The target is a HigB family toxin from a type II toxin-antitoxin system of Betaproteobacteria. Its binding site is a patch of largely hydrophobic strands, bordered by helices and several charged residues.

Target sequence: MRLIGRDKLKHPSPEALAWLTKWTAEVLVAQWKGPDDVFLQFPKAKVSQTGNFLFMVEDQQLELSLIVAFPQGIVLVNDLREILKNGS

Starting design, a helical minibinder of 92 residues: MNREARRLKRKFERFVRRFKRLRRRKKLSRDKREDLNEEFEYQRQLFFDVFAAYEAREDGKSNPEDIERILEFLEIIVEQIEDLIEELEEEQ

All structures here are predicted, and every binding outcome is computed from them rather than measured. Each design mutates the parent, the best binder so far, and its mutations are kept only if it becomes the new parent.

## Design 1

Problem: Binder Tyr42, in helix 2, hydrogen-bonds to the backbone of target Val68 and Phe70 and rests against Pro71. What follows from changing tyrosine 42 to histidine?

Solution: The predicted effect is negative. Histidine makes no steady contact, probably lacking the reach, and binder Gln43 and Leu46 lose their contacts too.

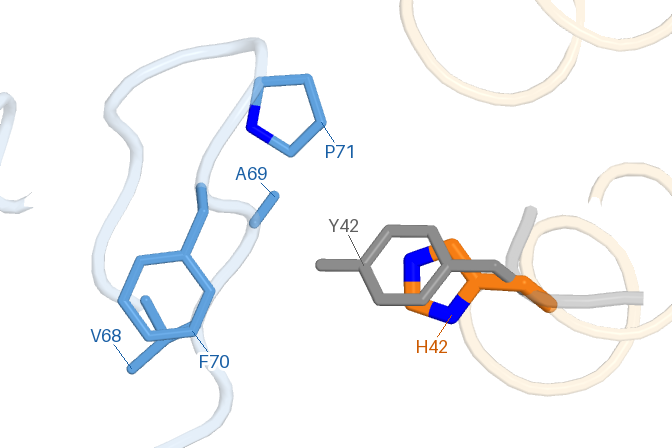
Tyrosine 42 (gray) to histidine (orange), with target Val68, Phe70 and Pro71 (blue). Throughout, dashed lines are the polar contacts of just the one model drawn; only those that persist from model to model count as bonds in the text.

## Design 2

Problem: Binder Arg69, in helix 3, lies near target Arg2, touches Ile4 and hydrogen-bonds to the Leu3 backbone. How does arginine 69 to glutamate fare?

Solution: This design is expected to be a stronger binder and becomes the parent. Glu69 keeps only the Ile4 contact, while binder Asp66 gains one with target Gly5. Removing repulsion from Arg2 probably outweighs the lost hydrogen bond.

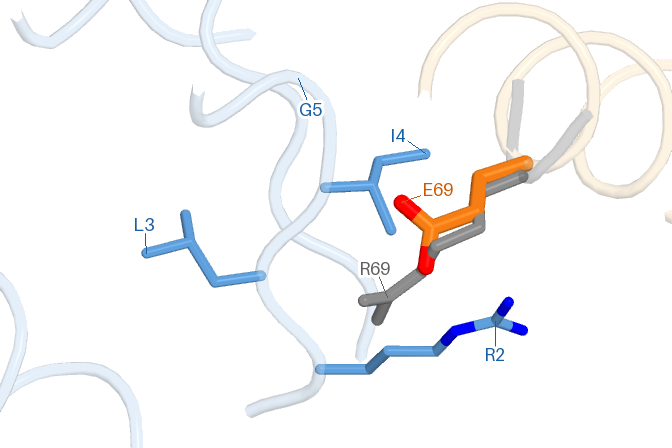
Arginine 69 to glutamate, with target Arg2, Leu3 and Ile4.

## Design 3

Problem: Binder Lys11, in helix 1, has no steady target contact. What does lysine 11 to arginine do?

Solution: The predicted effect is neutral. Arginine keeps the charge and likewise stays off the target.

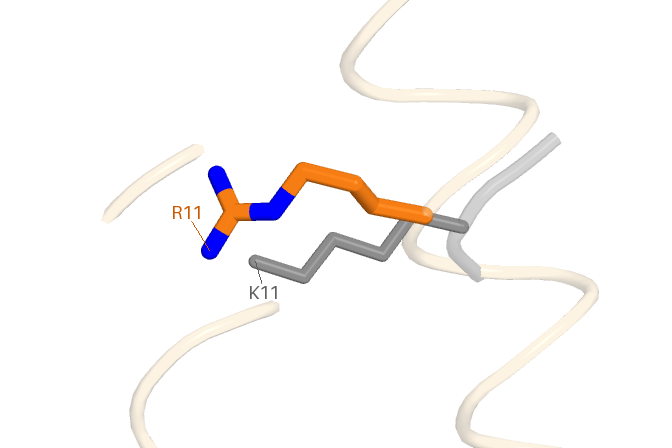
Lysine 11 to arginine, with no target residue nearby.

## Design 4

Problem: Binder Glu69 lies against target Ile4. What about glutamate 69 to valine?

Solution: It is predicted to weaken binding greatly, and no reliable binding arrangement emerges. Valine may suit the helix poorly, and it removes a negative charge near target Arg2.

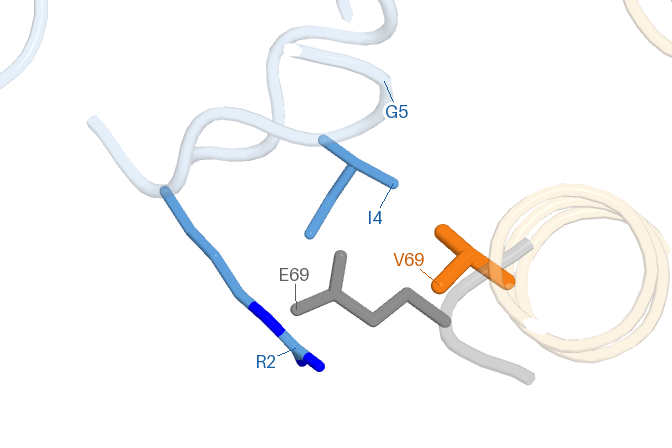
Glutamate 69 to valine, with target Arg2, Ile4 and Gly5.

## Design 5

Problem: Binder Phe73, in helix 3, nestles among target Ile4, Ala69, Ile74 and Leu76. How does phenylalanine 73 to tyrosine fare?

Solution: A much weaker binder is expected. Tyrosine keeps those contacts, reaches target Ile67 and hydrogen-bonds to the Ala69 backbone. However, binder Tyr42 loses target Phe70 and Pro71, and binder Gln43 loses target Gln72. Accommodating the hydroxyl may shift the interface.

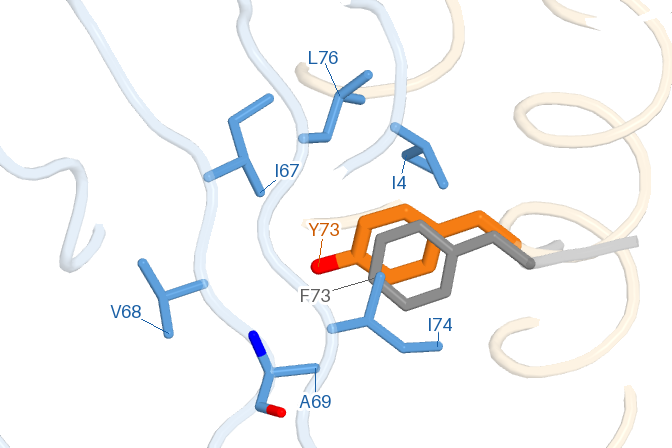
Phenylalanine 73 to tyrosine, with target Ile4, Ala69, Ile74 and Leu76.

## Design 6

Problem: Binder Tyr42 contacts target Val68, Phe70 and Pro71, and binder Leu46 touches target Ala69. What happens with tyrosine 42 to valine plus leucine 46 to valine?

Solution: The pair is predicted to weaken binding. Val42 has no lasting contact and Val46 only grazes Ala69. Both may be too short, though their effects are not separated.

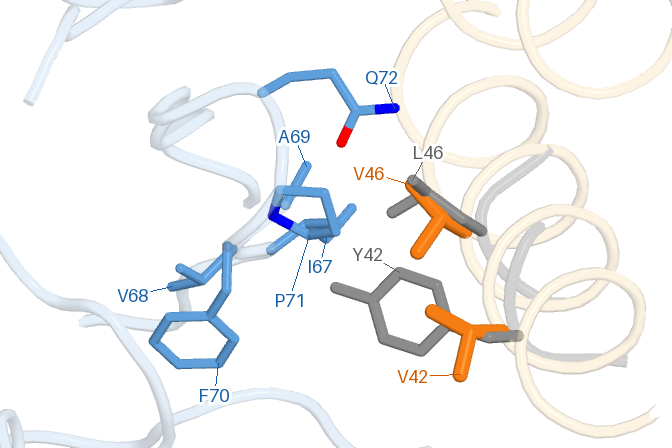
Tyrosine 42 and leucine 46 to valine, with target Val68 through Pro71.

## Design 7

Problem: Binder Asp66 touches target Gly5 and like-charged Asp7, hydrogen-bonding to the latter's backbone, while binder Phe73 covers the hydrophobic patch. What about aspartate 66 to glutamine with phenylalanine 73 to lysine?

Solution: The predicted effect is strongly negative, with no dependable placement of the binder. Burying lysine's charge is a plausible cause, but glutamine may contribute.

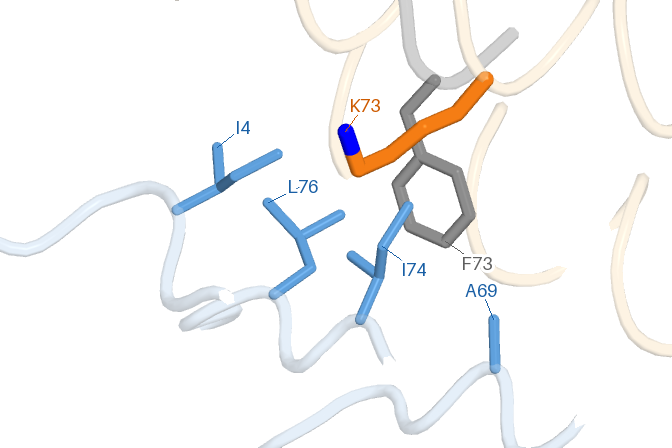
Phenylalanine 73 to lysine, with target Ile4, Ala69, Ile74 and Leu76.

## Design 8

Problem: Binder Gln43 hydrogen-bonds to target Gln72, and Ser62, in a binder loop, brushes target Asp7. What do glutamine 43 to serine and serine 62 to glycine do together?

Solution: They are expected to give a weaker binder. Ser43 loses the hydrogen bond, while Gly62 still brushes Asp7. The lost bond or a looser loop could be responsible.

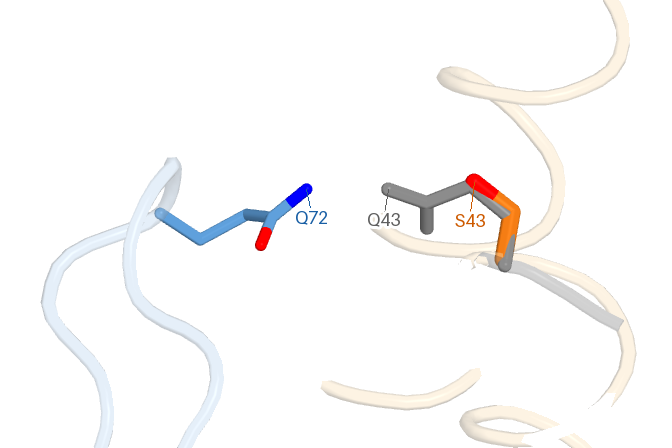
Glutamine 43 to serine, with target Gln72.

## Design 9

Problem: Binder Val50, in helix 2, sits against target Leu76. What follows from valine 50 to tryptophan?

Solution: Binding is predicted to weaken sharply, and the binder's placement becomes uncertain. The large ring probably cannot fit.

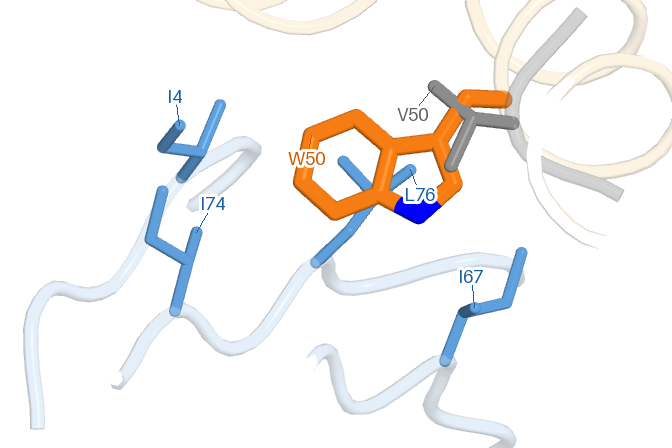
Valine 50 to tryptophan, with target Ile4, Ile67 and Leu76.

## Design 10

Problem: Binder Arg57 forms a salt bridge with target Asp7, touches Lys8 and hydrogen-bonds to the backbone of Gly5 and Val77. Binder Glu69 touches target Ile4. How does arginine 57 to serine with glutamate 69 to tyrosine fare?

Solution: This is expected to be a far weaker binder, with no convincing complex. Serine seems too short for arginine's network, although tyrosine may also interfere.

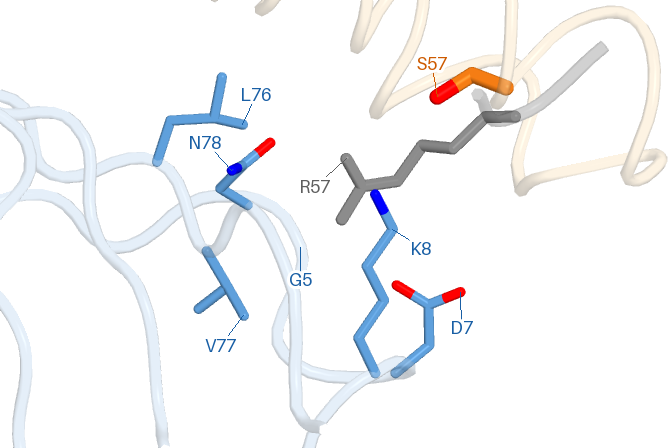
Arginine 57 to serine, with target Gly5, Asp7, Lys8 and Val77.

## Design 11

Problem: Binder Arg57 links helix 2 to target Gly5, Asp7, Lys8 and Val77. What does arginine 57 to lysine do?

Solution: The predicted effect is negative. Lysine keeps the salt bridge but loses the backbone hydrogen bonds and puts its charge near target Lys8. Binder Asp49 and Val50 also lose their packing. Charge alone apparently cannot replace arginine's branched, hydrogen-donating tip.

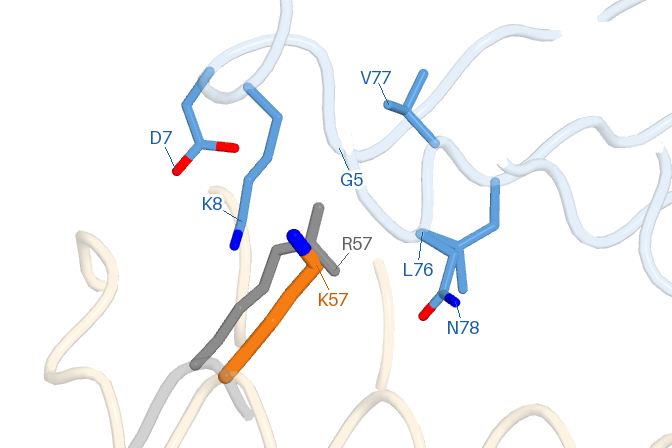
Arginine 57 to lysine, with target Gly5, Asp7, Lys8 and Val77.

## Design 12

Problem: Binder Tyr42 hydrogen-bonds to the target backbone beside Pro71. What about tyrosine 42 to leucine?

Solution: The mutation is predicted to weaken binding. Leucine holds no steady contact, suggesting that this position needs tyrosine's length and hydroxyl.

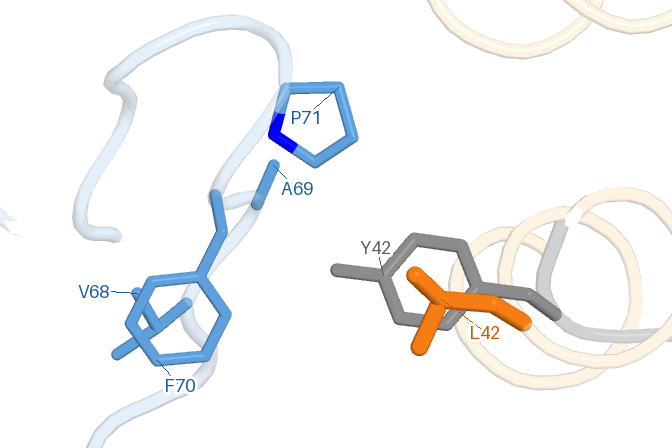
Tyrosine 42 to leucine, with target Val68, Phe70 and Pro71.

## Design 13

Problem: Binder Asp49, in helix 2, touches target Ile67. How does aspartate 49 to tryptophan fare?

Solution: A weaker binder is expected. Tryptophan contacts target Thr50, Gly51 and Ile67 and hydrogen-bonds to the Thr50 backbone. These added contacts do not explain the outcome.

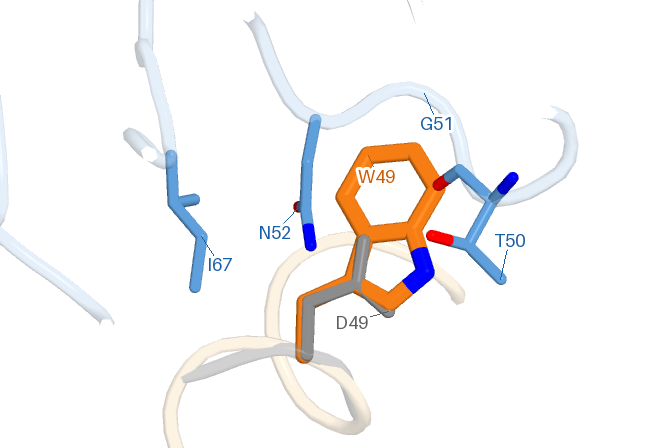
Aspartate 49 to tryptophan, with target Thr50, Gly51 and Ile67.

## Design 14

Problem: Binder Val50 meets target Leu76. What happens with valine 50 to methionine?

Solution: The predicted effect is strongly negative. Methionine touches target Ile67 and Leu76, but binder Phe73 loses its Leu76 contact. As with tryptophan here, extra bulk probably crowds the patch.

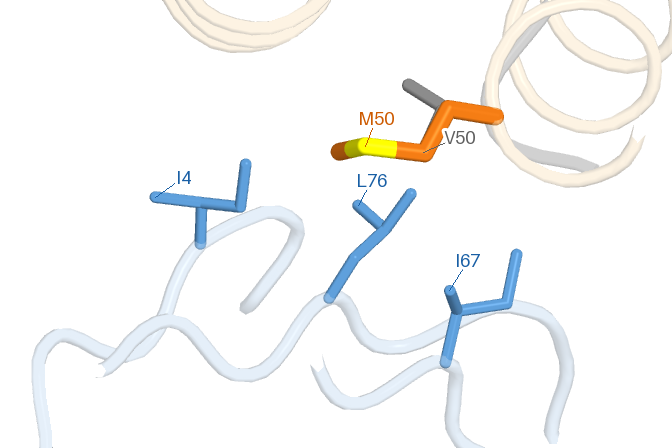
Valine 50 to methionine, with target Ile4, Ile67 and Leu76.

## Design 15

Problem: Binder Asp59, in helix 2, has no lasting target contact. What does aspartate 59 to alanine do?

Solution: It is predicted to strengthen binding, giving a new parent. Ala59 also stays off the target, so the effect is presumably indirect. Binder Glu69 gains a hydrogen bond to the target Gly5 backbone, and binder Ile76 reaches target Ile74. Binder Asp66 gives up its Gly5 contact and its hydrogen bond to target Asp7.

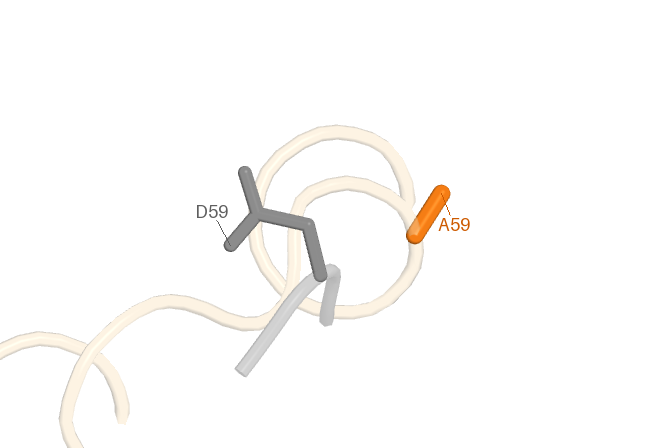
Aspartate 59 to alanine, with no target residue nearby.

## Design 16

Problem: Binder Ala53 skims target Ile67, Leu76 and Asn78, while binder Glu69 engages target Ile4 and Gly5. What about alanine 53 to leucine with glutamate 69 to leucine?

Solution: A much weaker binder is expected, and no trustworthy arrangement appears. Crowding at position 53 or losing glutamate's charge and hydrogen bond could explain it.

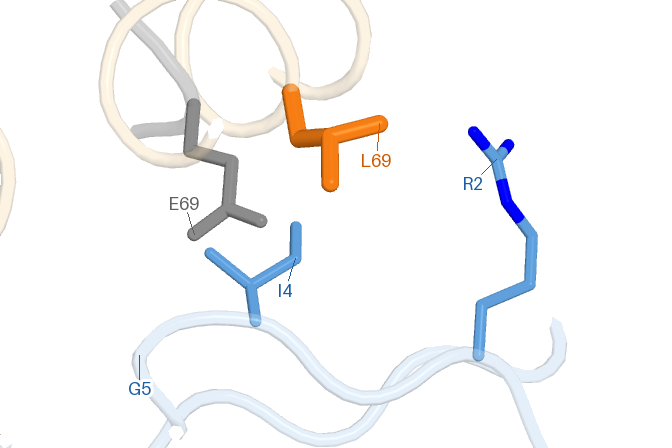
Glutamate 69 to leucine, with target Arg2, Ile4 and Gly5.

## Design 17

Problem: Binder Glu82, in helix 3, makes no steady target contact. What follows from glutamate 82 to glutamine?

Solution: Predicted binding is essentially unchanged, probably because glutamine also lies outside the interface.

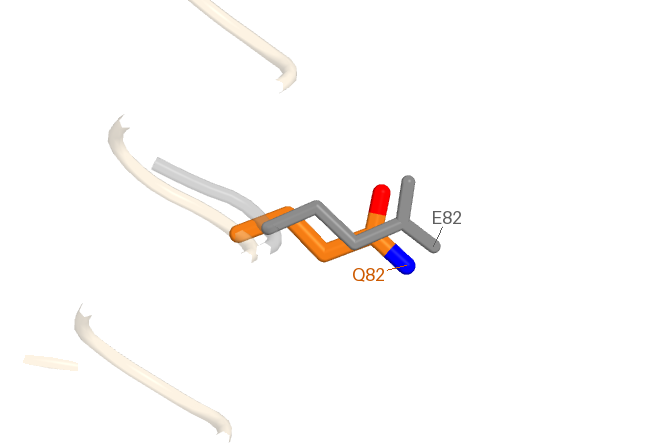
Glutamate 82 to glutamine, with no target residue nearby.

## Design 18

Problem: Binder Asp49 touches target Ile67, and binder Gln80, in helix 3, grazes target Gln72. How does aspartate 49 to lysine with glutamine 80 to tyrosine fare?

Solution: The predicted effect is positive, and both mutations are kept. Lys49 retains Ile67 and hydrogen-bonds to the target Thr50 backbone, while Tyr80 lies against target Pro71 and Gln72. Both plausibly extend the interface, but neither can be credited alone.

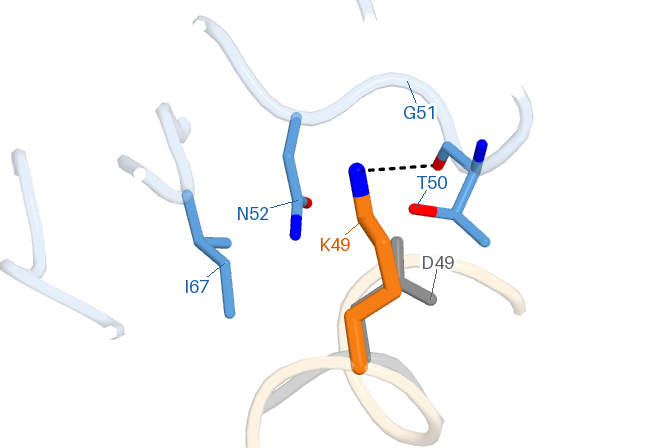
Aspartate 49 to lysine, with target Thr50 and Ile67.

## What the target favors

Design 18 is the best overall and is expected to be a far stronger binder than the start. It carries arginine 69 to glutamate, aspartate 59 to alanine, aspartate 49 to lysine and glutamine 80 to tyrosine.

Final sequence: MNREARRLKRKFERFVRRFKRLRRRKKLSRDKREDLNEEFEYQRQLFFKVFAAYEAREAGKSNPEDIEEILEFLEIIVEYIEDLIEELEEEQ

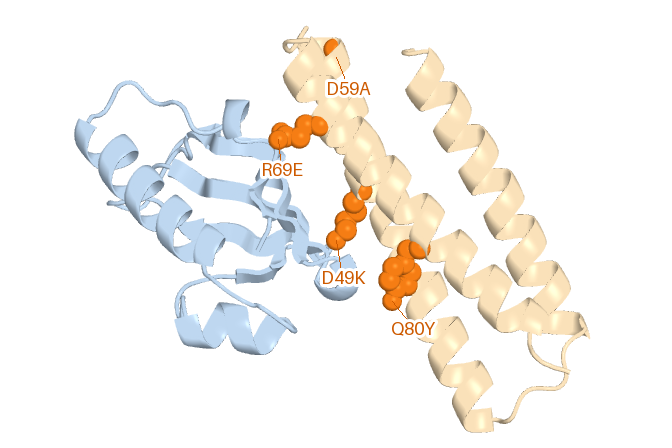
The final complex, with the target pale blue, the binder pale orange and mutated side chains as orange spheres.

The predictions favor a closely fitted hydrophobic center, with binder Phe73 and a small Val50, alongside Leu46 and Ile70, covering target Ile4, Ala69, Ile74 and Leu76. Around it, they favor binder Tyr42 and Arg57, whose side chains reach the target backbone, and retain binder Gln43 against target Gln72. Near target Arg2, which forms a salt bridge with binder Glu72, they prefer glutamate at binder position 69. Binder Ala59 is favored outside the interface, as is the pair Lys49 and Tyr80 at its edges.

In the binder, the predictions argue against bulk at position 50, added polarity at 73, shorter side chains at 42 or 57, and arginine or valine at 69. Extra contacts alone do not ensure stronger predicted binding, especially when they displace existing ones.